# Nanobody replacements against a TlpA family protein disulfide reductase

The target is a TlpA family protein disulfide reductase from Ilumatobacter sp.

Target sequence: MAGNALTIDAAAQGPTMVVFLAHSCPHCNAEIPVLIDWMASGGLPEGLQIMGVPTAVSRNAVNYPPDEWLAGRGWPWPVLVDESSGDGGAGTAAEAFGATAWPYLVIIGADGLVKVRATGEQTIDELTQLVSAALGT

Starting nanobody, numbered sequentially along the chain: QVQLVESGGGLVQAGGSLRLSCAASGYISSIVVMGWYRQAPGKERELVAGILLQTGKTYYADSVKGRFTISRDNAKNTVYLQMNSLKPEDTAVYYCAARLPRAPSKKYWGQGTQVTVSS

The predicted pose of the binder on its target:
Amino acid sequence: MAGNALTIDAAAQGPTMVVFLAHSCPHCNAEIPVLIDWMASGGLPEGLQIMGVPTAVSRNAVNYPPDEWLAGRGWPWPVLVDESSGDGGAGTAAEAFGATAWPYLVIIGADGLVKVRATGEQTIDELTQLVSAALGT
Amino acid sequence: QVQLVESGGGLVQAGGSLRLSCAASGYISSIVVMGWYRQAPGKERELVAGILLQTGKTYYADSVKGRFTISRDNAKNTVYLQMNSLKPEDTAVYYCAARLPRAPSKKYWGQGTQVTVSS
């Protein structure tokens, strides 16, 4: 049930990039500093919101728990918890957006519609192109 | 609300130096990035330098690398831009910016300070 424990209101907050992240995934660990560099180097549009959604949560895997993992990595954006992502599963929200691998990102326009989906690590140039495609910039 | 106040602009000869200051006040606990942008007449506003407040990591436009240095004083909530070896091409209004990536994500701007480099 997407959105039951996780609500993203792009109409109230403007366009939103949702990033699904698994604490034990090496590609997710590699992508976090890229996202931070993208923001800090002026590449992130000021109207685009970012939210993180931990997924594939497993107490037996490296970097558990996900909130401490993200804090330790310097994640500066809001984090939304999908309680259905326990036991190592993707969770209802990630499944609803069609995620099959991590990291996974979607860009939701201000109209509430998904504009872009992307799987895997993205470079700063790729992030910029994804945002341009999603927001018409 | 966040307020940003720039100071330190002025007229300087080519090859000279200036130091810009930007003092932040108001709701400053959520600021994640501070930086300097500039806008010359007829041009778009461009990033000059940025600093990530949690780590101190710095970022520079290629056109200013080696000449400009961004730094911060956390106790005063102030960032500085030391501008050395100034060129006429550096002439612009310089704006301080602060990024608050929490929802709603906001970027706040100062009123700007003029820097004029004479040849």
């Amino acid at each position: 049930m997407a959105g039951n424990a996780l609500t993203i209101d792009a109409a109230a907050q403007g366009p939103t990039m949702v990033v699904f992240l698994a604490h034990s995934c090496p590609h997710c660990n590699a992508e976090i500093p890229v996202l931070i560099d993208w923001m800090a180097s002026g590449g992130l549009p000021e109207g685009l919101q970012i939210m993180g959604v931990p997924t594939a949560v497993s107490r037996n895997a490296v970097n558990y728990p996900p909130d401490e993992w993200l804090a330790g990595r310097g994640w500066p954006w809001p984090v939304l918890v999908d309680e259905s992502s326990g036991d190592g599963g993707a969770g209802t929200a990630a499944e609803a957006f069609g995620a099959t691998a991590w990291p996974y990102l979607v860009i939701i326009g201000a109209d509430g519609l998904v504009k872009v989906r992307a799987t895997g690590e993205q470079t700063i140039d790729e992030l910029t192109q994804l945002v341009s495609a999603a927001l018409g910039t | 609300q966040v307020q940003l106040v720039e100071s330190g602009g002025g007229l300087v000869q080519a090859g000279g130096s200036l130091r810009l200051s930007c003092a932040a006040s108001g709701y400053i606990s959520s600021i994640v990035v501070m930086g300097w942008y500039r806008q010359a007449p007829g041009k778009e506003r461009e990033l000059v330098a940025g600093i990530l407040l949690q780590t101190g990591k710095t970022y520079y436009a290629d056109s200013v690398k080696g000449r400009f240095t961004i730094s911060r004083d956390n106790a005063k909530n102030t960032v500085y831009l030391q501008m050395n070896s100034l060129k006429p091409e550096d002439t612009a209004v310089y704006y301080c910016a602060a990024r608050l990536p929490r929802a709603p994500s906001k970027k706040y701007w100062g009123q700007g300070t003029q820097v004029t480099v004479s040849s």

Nothing here is measured in a lab: the structures are predicted, and each effect is judged by how a model scores the interface.

## CDR2 and the target helix

The first variant makes the CDR2 replacement Y59->R, and predicted binding is much weaker. In the starting design, which remains the parent, Y59 hydrogen-bonds to target D37 and lies against D37, A40 and S41. With arginine, the model cannot place the nanobody reliably. A positive charge near an aspartate sounds attractive, but this helical surface probably needs the flat ring.

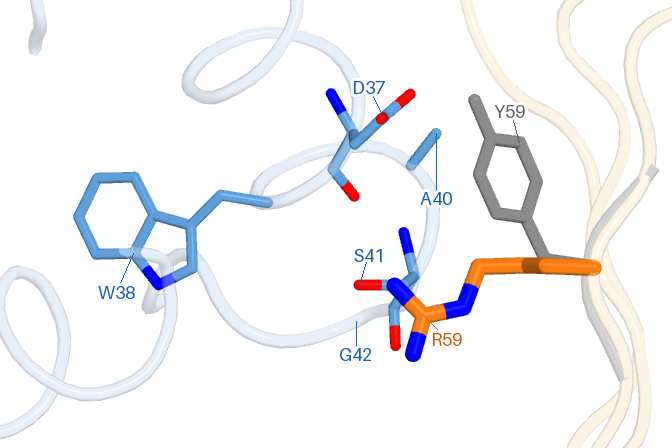
Y59->R laid onto the parent's pose near target D37, A40 and S41, with the old side chain gray, the new one orange and target residues blue. The close-ups each come from a single predicted structure, whose polar contacts are dashed; only those that persist from model to model count as bonds in the text.

## CDR3 and the target stretch from M39 to Q49

R99->G, in CDR3, ranks lower than the parent. The arginine rests on target M39 and L44 and hydrogen-bonds to the L44 backbone, whereas glycine holds no lasting contact. Binder V32 picks up target M39, but binder S105 loses target Q49. Removing the side chain likely leaves a hydrophobic patch poorly covered.

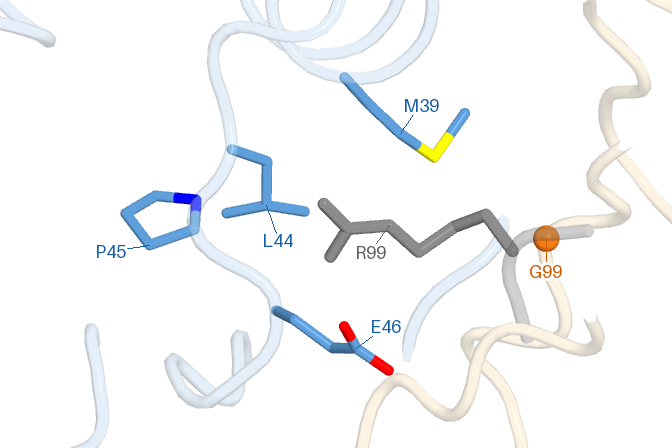
R99->G beside target M39, L44, P45 and E46.

Combining P101->I, S105->A and K107->R in CDR3 gives stronger predicted binding, and this variant becomes the parent. I101 settles on target P76, which proline only grazed. Where serine touched just target Q49, A105 lies along G47, L48 and Q49 and forms a main-chain hydrogen bond with G47. R107 turns a simple contact with target E46 into a salt bridge and a hydrogen bond from its own backbone. Binder R102 also pairs backbones with target P76. Any of the three replacements could account for the gain.

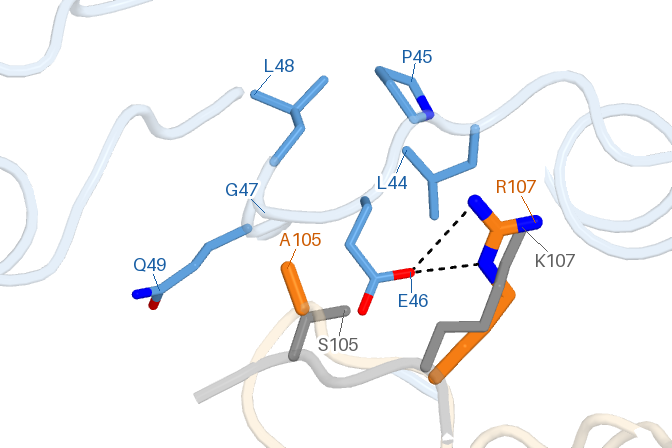
S105->A and K107->R along target residues L44 to Q49.

R99->L is superior by the score and is carried forward. Leucine keeps the contact with target M39 but gives up both interactions with L44. Around it, binder I101 gains target M39 and W77, and binder Q54 hydrogen-bonds to the backbone of target G74. Binder V32 and R102 lose their links to target P76, and A105 its packing against target G47. A compact hydrophobic residue seems to let CDR3 close around the methionine, outweighing those losses.

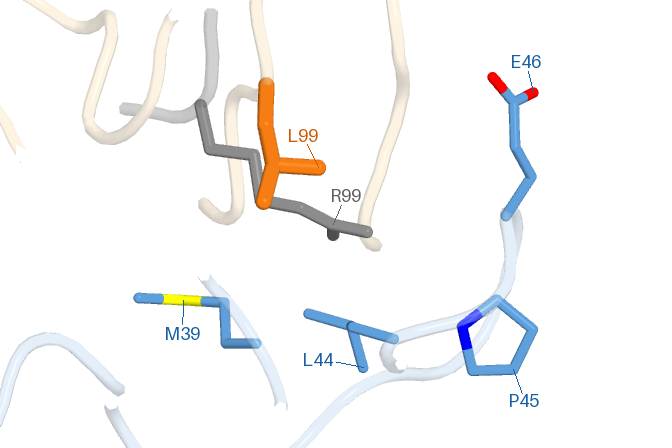
R99->L next to target M39 and L44.

## The patches around target D37 and P76

With K57->H and Y59->K in CDR2 and I101->S in CDR3, the design ranks far lower, and the parent stays. No reliable bound arrangement emerges. The replaced residues supplied the K57 salt bridge to target D37, the Y59 ring on the helix, and the I101 contacts with target M39, P76 and W77. The blame cannot be divided, although losing Y59 has already proved costly alone.

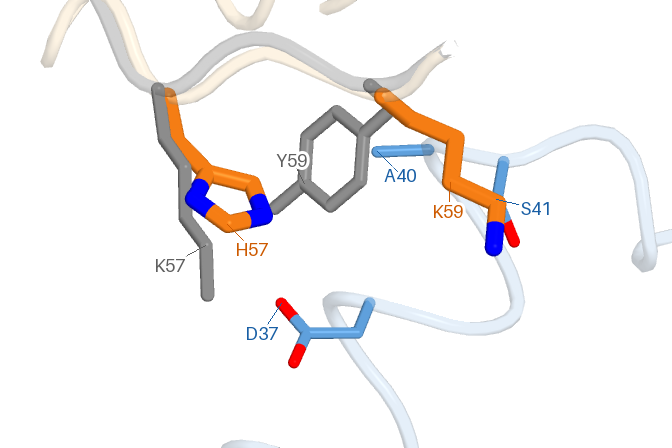
Y59->K and K57->H laid onto the parent's pose, with target D37, A40 and S41.

## The CDR3 tip and the target strand

Predicted binding is stronger with A103->G in CDR3, which joins the parent. Alanine has no consistent target contact, and glycine only brushes target L48 and Q49, so direct contacts do not explain the gain. Glycine allows backbone angles that other residues disfavor, which may help the loop turn.

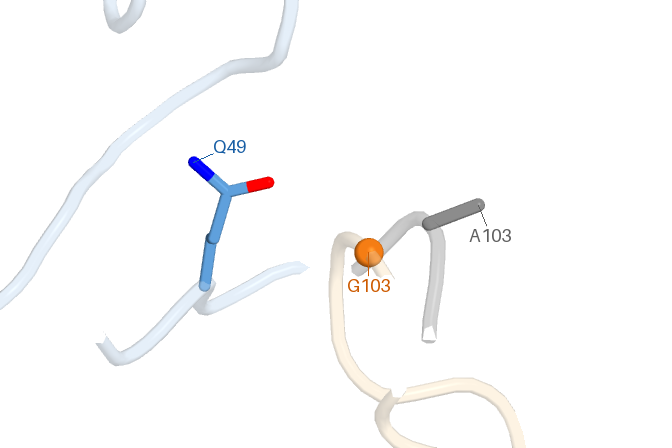
A103->G near target Q49.

The CDR3 set P104->A, A105->D and K106->R is far inferior by the score. In the parent, P104 sits against target Q13 and G47, while A105 touches L44 and makes main-chain hydrogen bonds with G47 and L48. Now A104 meets target Q49 instead, D105 keeps only L44, and position 106 loses its faint touch on E46. Binder I101 also leaves target M39, and R107 loses its backbone bond to target E46. Disrupted backbone pairing is a plausible cause.

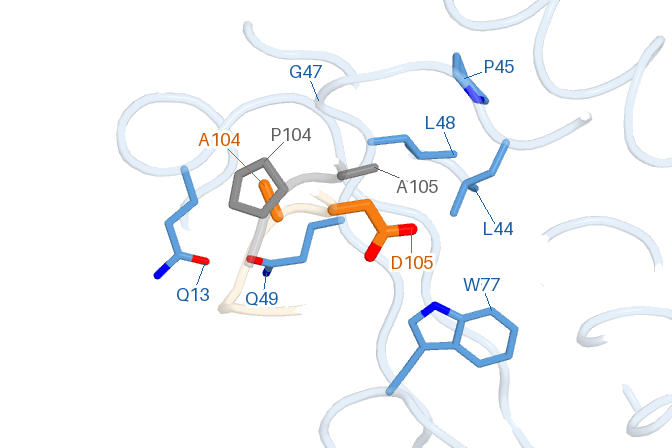
A105->D and P104->A among target Q13, L44, G47, L48 and Q49.

K106->R alone ranks level with the parent and is not kept. Either side chain merely skims target E46, and a salt bridge gained between binder R107 and E46 brings no clear benefit. This suggests that the previous loss came from position 104, position 105 or the combination.

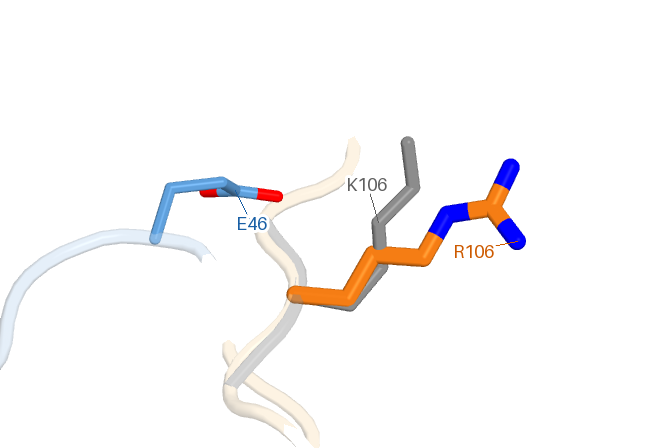
K106->R beside target E46.

Q54->Y in CDR2, together with R102->S and P104->V in CDR3, makes predicted binding much weaker. Y54 still touches target G74 but lacks glutamine's hydrogen bond to its backbone. S102 loses a marginal contact with target P78, V104 keeps G47 but not Q13, and binder I101 comes off target P76. Several small losses may add up here.

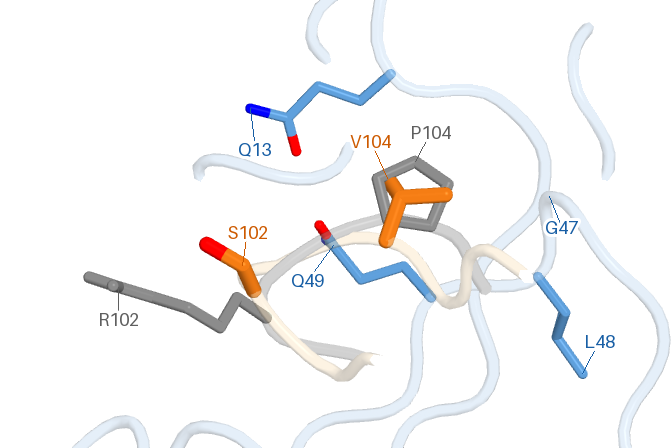
P104->V and R102->S, shown with target Q13, G47, L48 and Q49.

## CDR3 between target P78 and the loop at L44

R102->K leaves the ranking essentially unchanged, so the parent stands. Both residues are long and positive, and both only just reach target P78, as expected of a position on the rim of the interface.

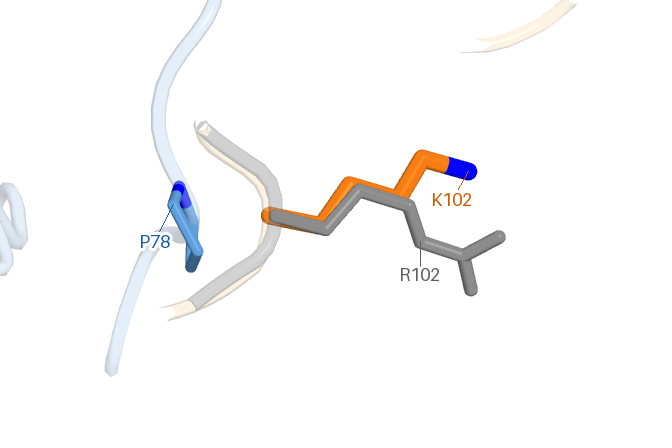
R102->K near target P78.

The I101->F variant ranks lower. Isoleucine spans target M39, P76 and W77, while phenylalanine keeps M39 and W77 but trades P76 for L44. Binder V33 gains target M39 as well. Both side chains are hydrophobic, so shape probably decides: the smaller, branched one appears to fit this patch better.

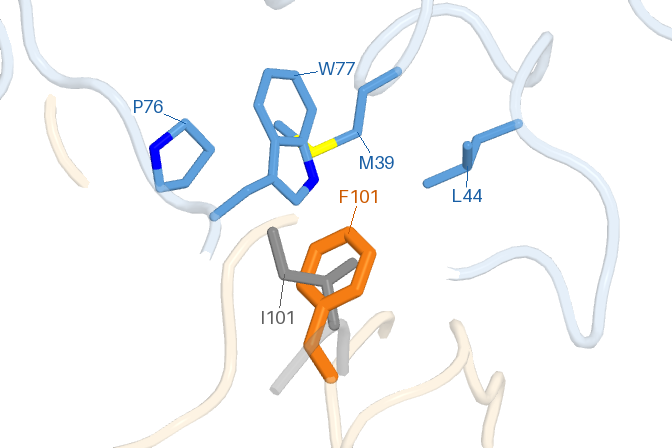
I101->F among target M39, L44, P76 and W77.

Taken together, P104->A, A105->N and R107->K are inferior to the parent by the score. N105 preserves the main-chain pairing with target G47 and L48 and adds a hydrogen bond to the L48 backbone. However, A104 loses target Q13, and binder I101 loses M39. K107 hardly reaches target E46, whereas arginine hydrogen-bonded to both E46 and the L44 backbone. The extra bond apparently cannot make up for these losses.

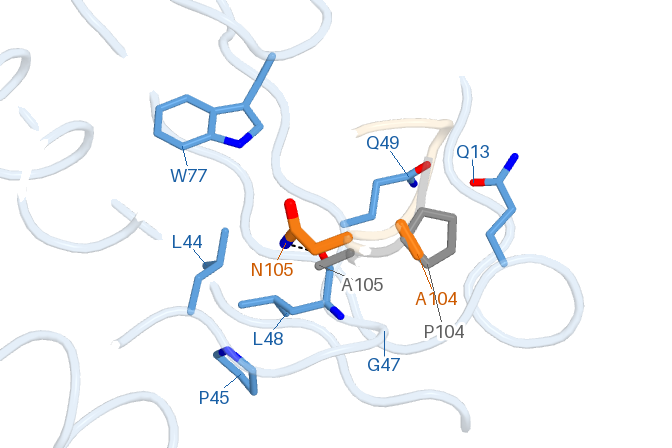
A105->N and P104->A with target Q13, L44, G47 and L48.

For A105->F, predicted binding is much weaker. The contact with target L44 and the main-chain bonds to G47 and L48 survive, and the ring even adds P45, so the contacts alone do not explain the drop. A bulky group may be hard to accommodate where the two backbones run so close.

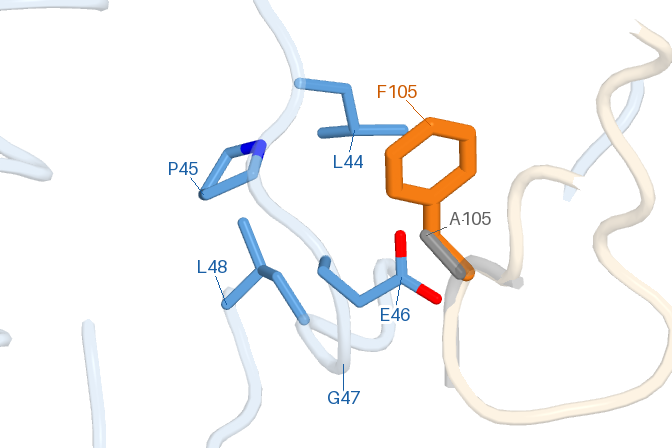
A105->F against target residues L44 to L48.

R102->M scores about the same as the parent and is not adopted. Methionine grazes target P78 just as arginine does, which suggests that the positive charge here contributes little.

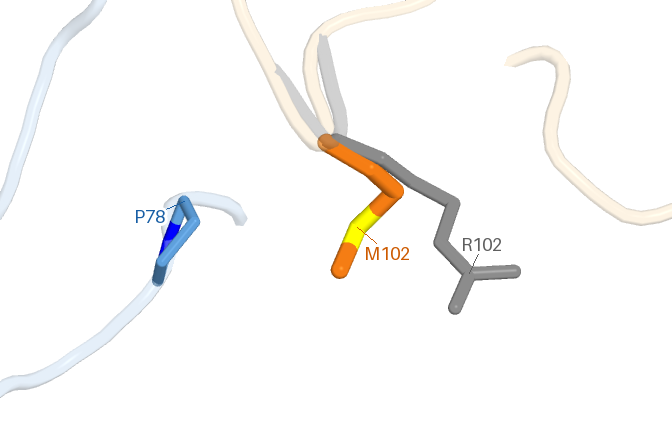
R102->M near target P78.

## Around target M39 and Q13

In CDR1, V32->I makes no real difference to predicted binding, and valine stays. The larger side chain retains target M39 and extends to P76, while binder Q54 stops resting against target G74. These shifts may cancel, or both may be minor.

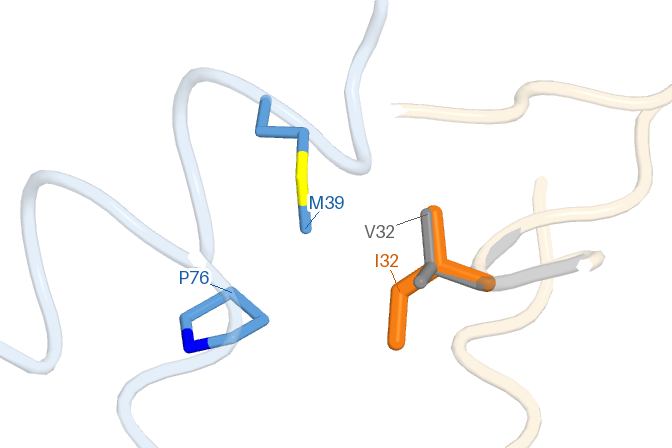
V32->I beside target M39 and P76.

Back in CDR3, P104->F ranks alongside the parent, which is retained. Proline contacts target Q13 and G47, and phenylalanine spreads over A12, G14, G47 and Q49. This position seems to have room for a ring, unlike its neighbor 105, but covering more surface earns nothing.

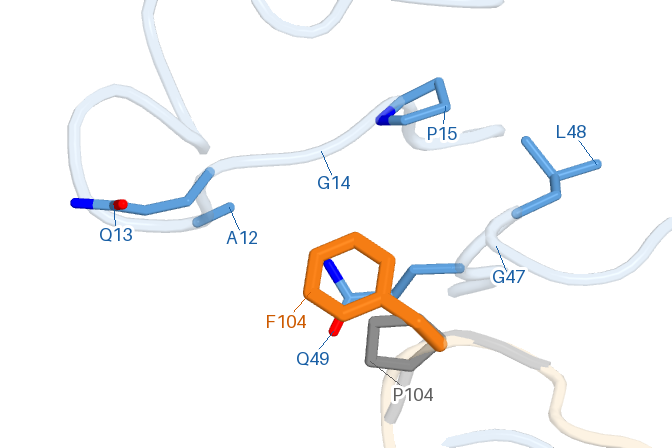
P104->F with target A12 to P15 and G47 to Q49.

L99->V gives weaker predicted binding. Valine has no stable hold on the target, whereas leucine reaches M39, and a new contact between binder V33 and that methionine does not compensate. As with glycine earlier, the side chain is probably too short.

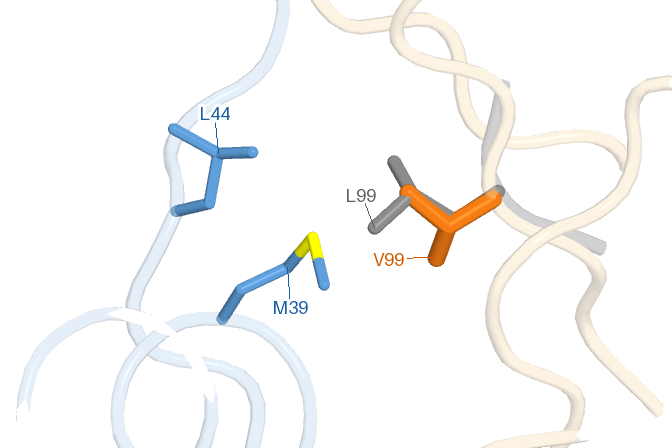
L99->V near target M39 and L44.

The CDR3 combination L99->Y, I101->L and G103->F ranks far below the parent. Y99 covers target L44 as well as M39, L101 keeps P76 and W77 but loses M39, and F103 reaches Q13 and M51. Binder V33, A105 and R107 gain interactions with target M39, Q49 and E46, respectively. Yet binder P104 leaves target G47, and A105 loses both target L44 and its main-chain bond with G47. The added bulk may shift the loop along the strand, though no single replacement can be blamed.

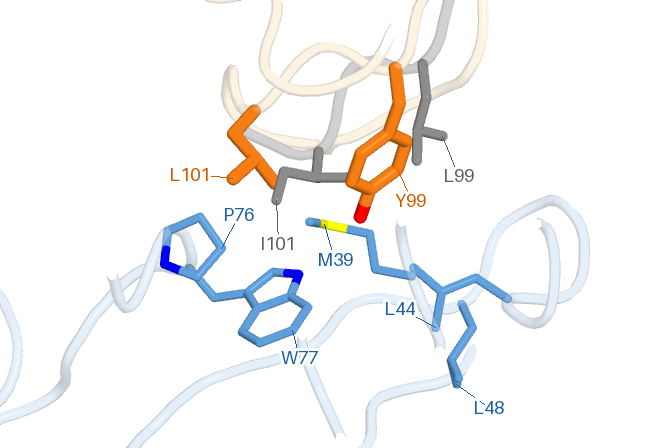
I101->L and L99->Y among target M39, L44, L48, P76 and W77.

## The whole interface

The best design carries R99->L, P101->I, A103->G, S105->A and K107->R, all in CDR3. Its predicted binding is much stronger than the starting nanobody's, and its interface is modelled with confidence.

Final sequence: QVQLVESGGGLVQAGGSLRLSCAASGYISSIVVMGWYRQAPGKERELVAGILLQTGKTYYADSVKGRFTISRDNAKNTVYLQMNSLKPEDTAVYYCAALLIRGPAKRYWGQGTQVTVSS

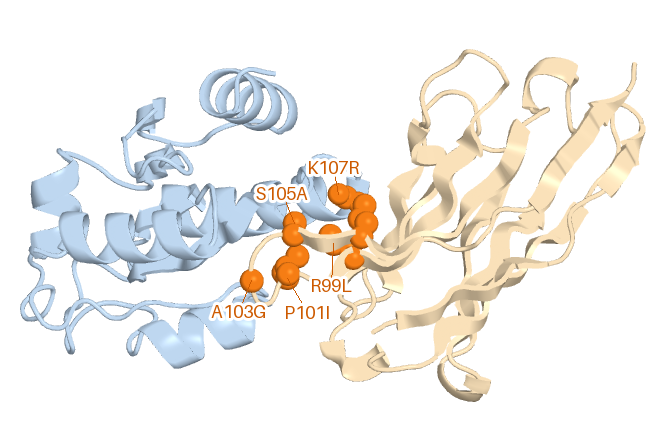
The final complex, with the target pale blue, the binder pale orange and the side chains that differ from the start as orange spheres.

On the target helix, the predictions favor keeping binder Y59 over D37, A40 and S41. Binder K57 supplies a salt bridge beside it, though that position is never tested alone. Around target M39, P76 and W77, they favor medium-sized aliphatic side chains: leucine at binder position 99, long enough to reach the methionine, and isoleucine over phenylalanine at 101.

Along target L44 to Q49, the favored CDR3 has glycine at 103, a small alanine at 105 pairing backbones with target G47 and L48, and arginine at 107 hydrogen-bonding to the target loop. Binder positions 32, 102, 104 and 106 tolerate the single replacements tried.

The predictions argue against a positive residue in place of Y59, a short side chain at 99, and a bulky ring at 101 or 105. Extra contacts alone are a poor guide here, since several variants gain them and still rank lower.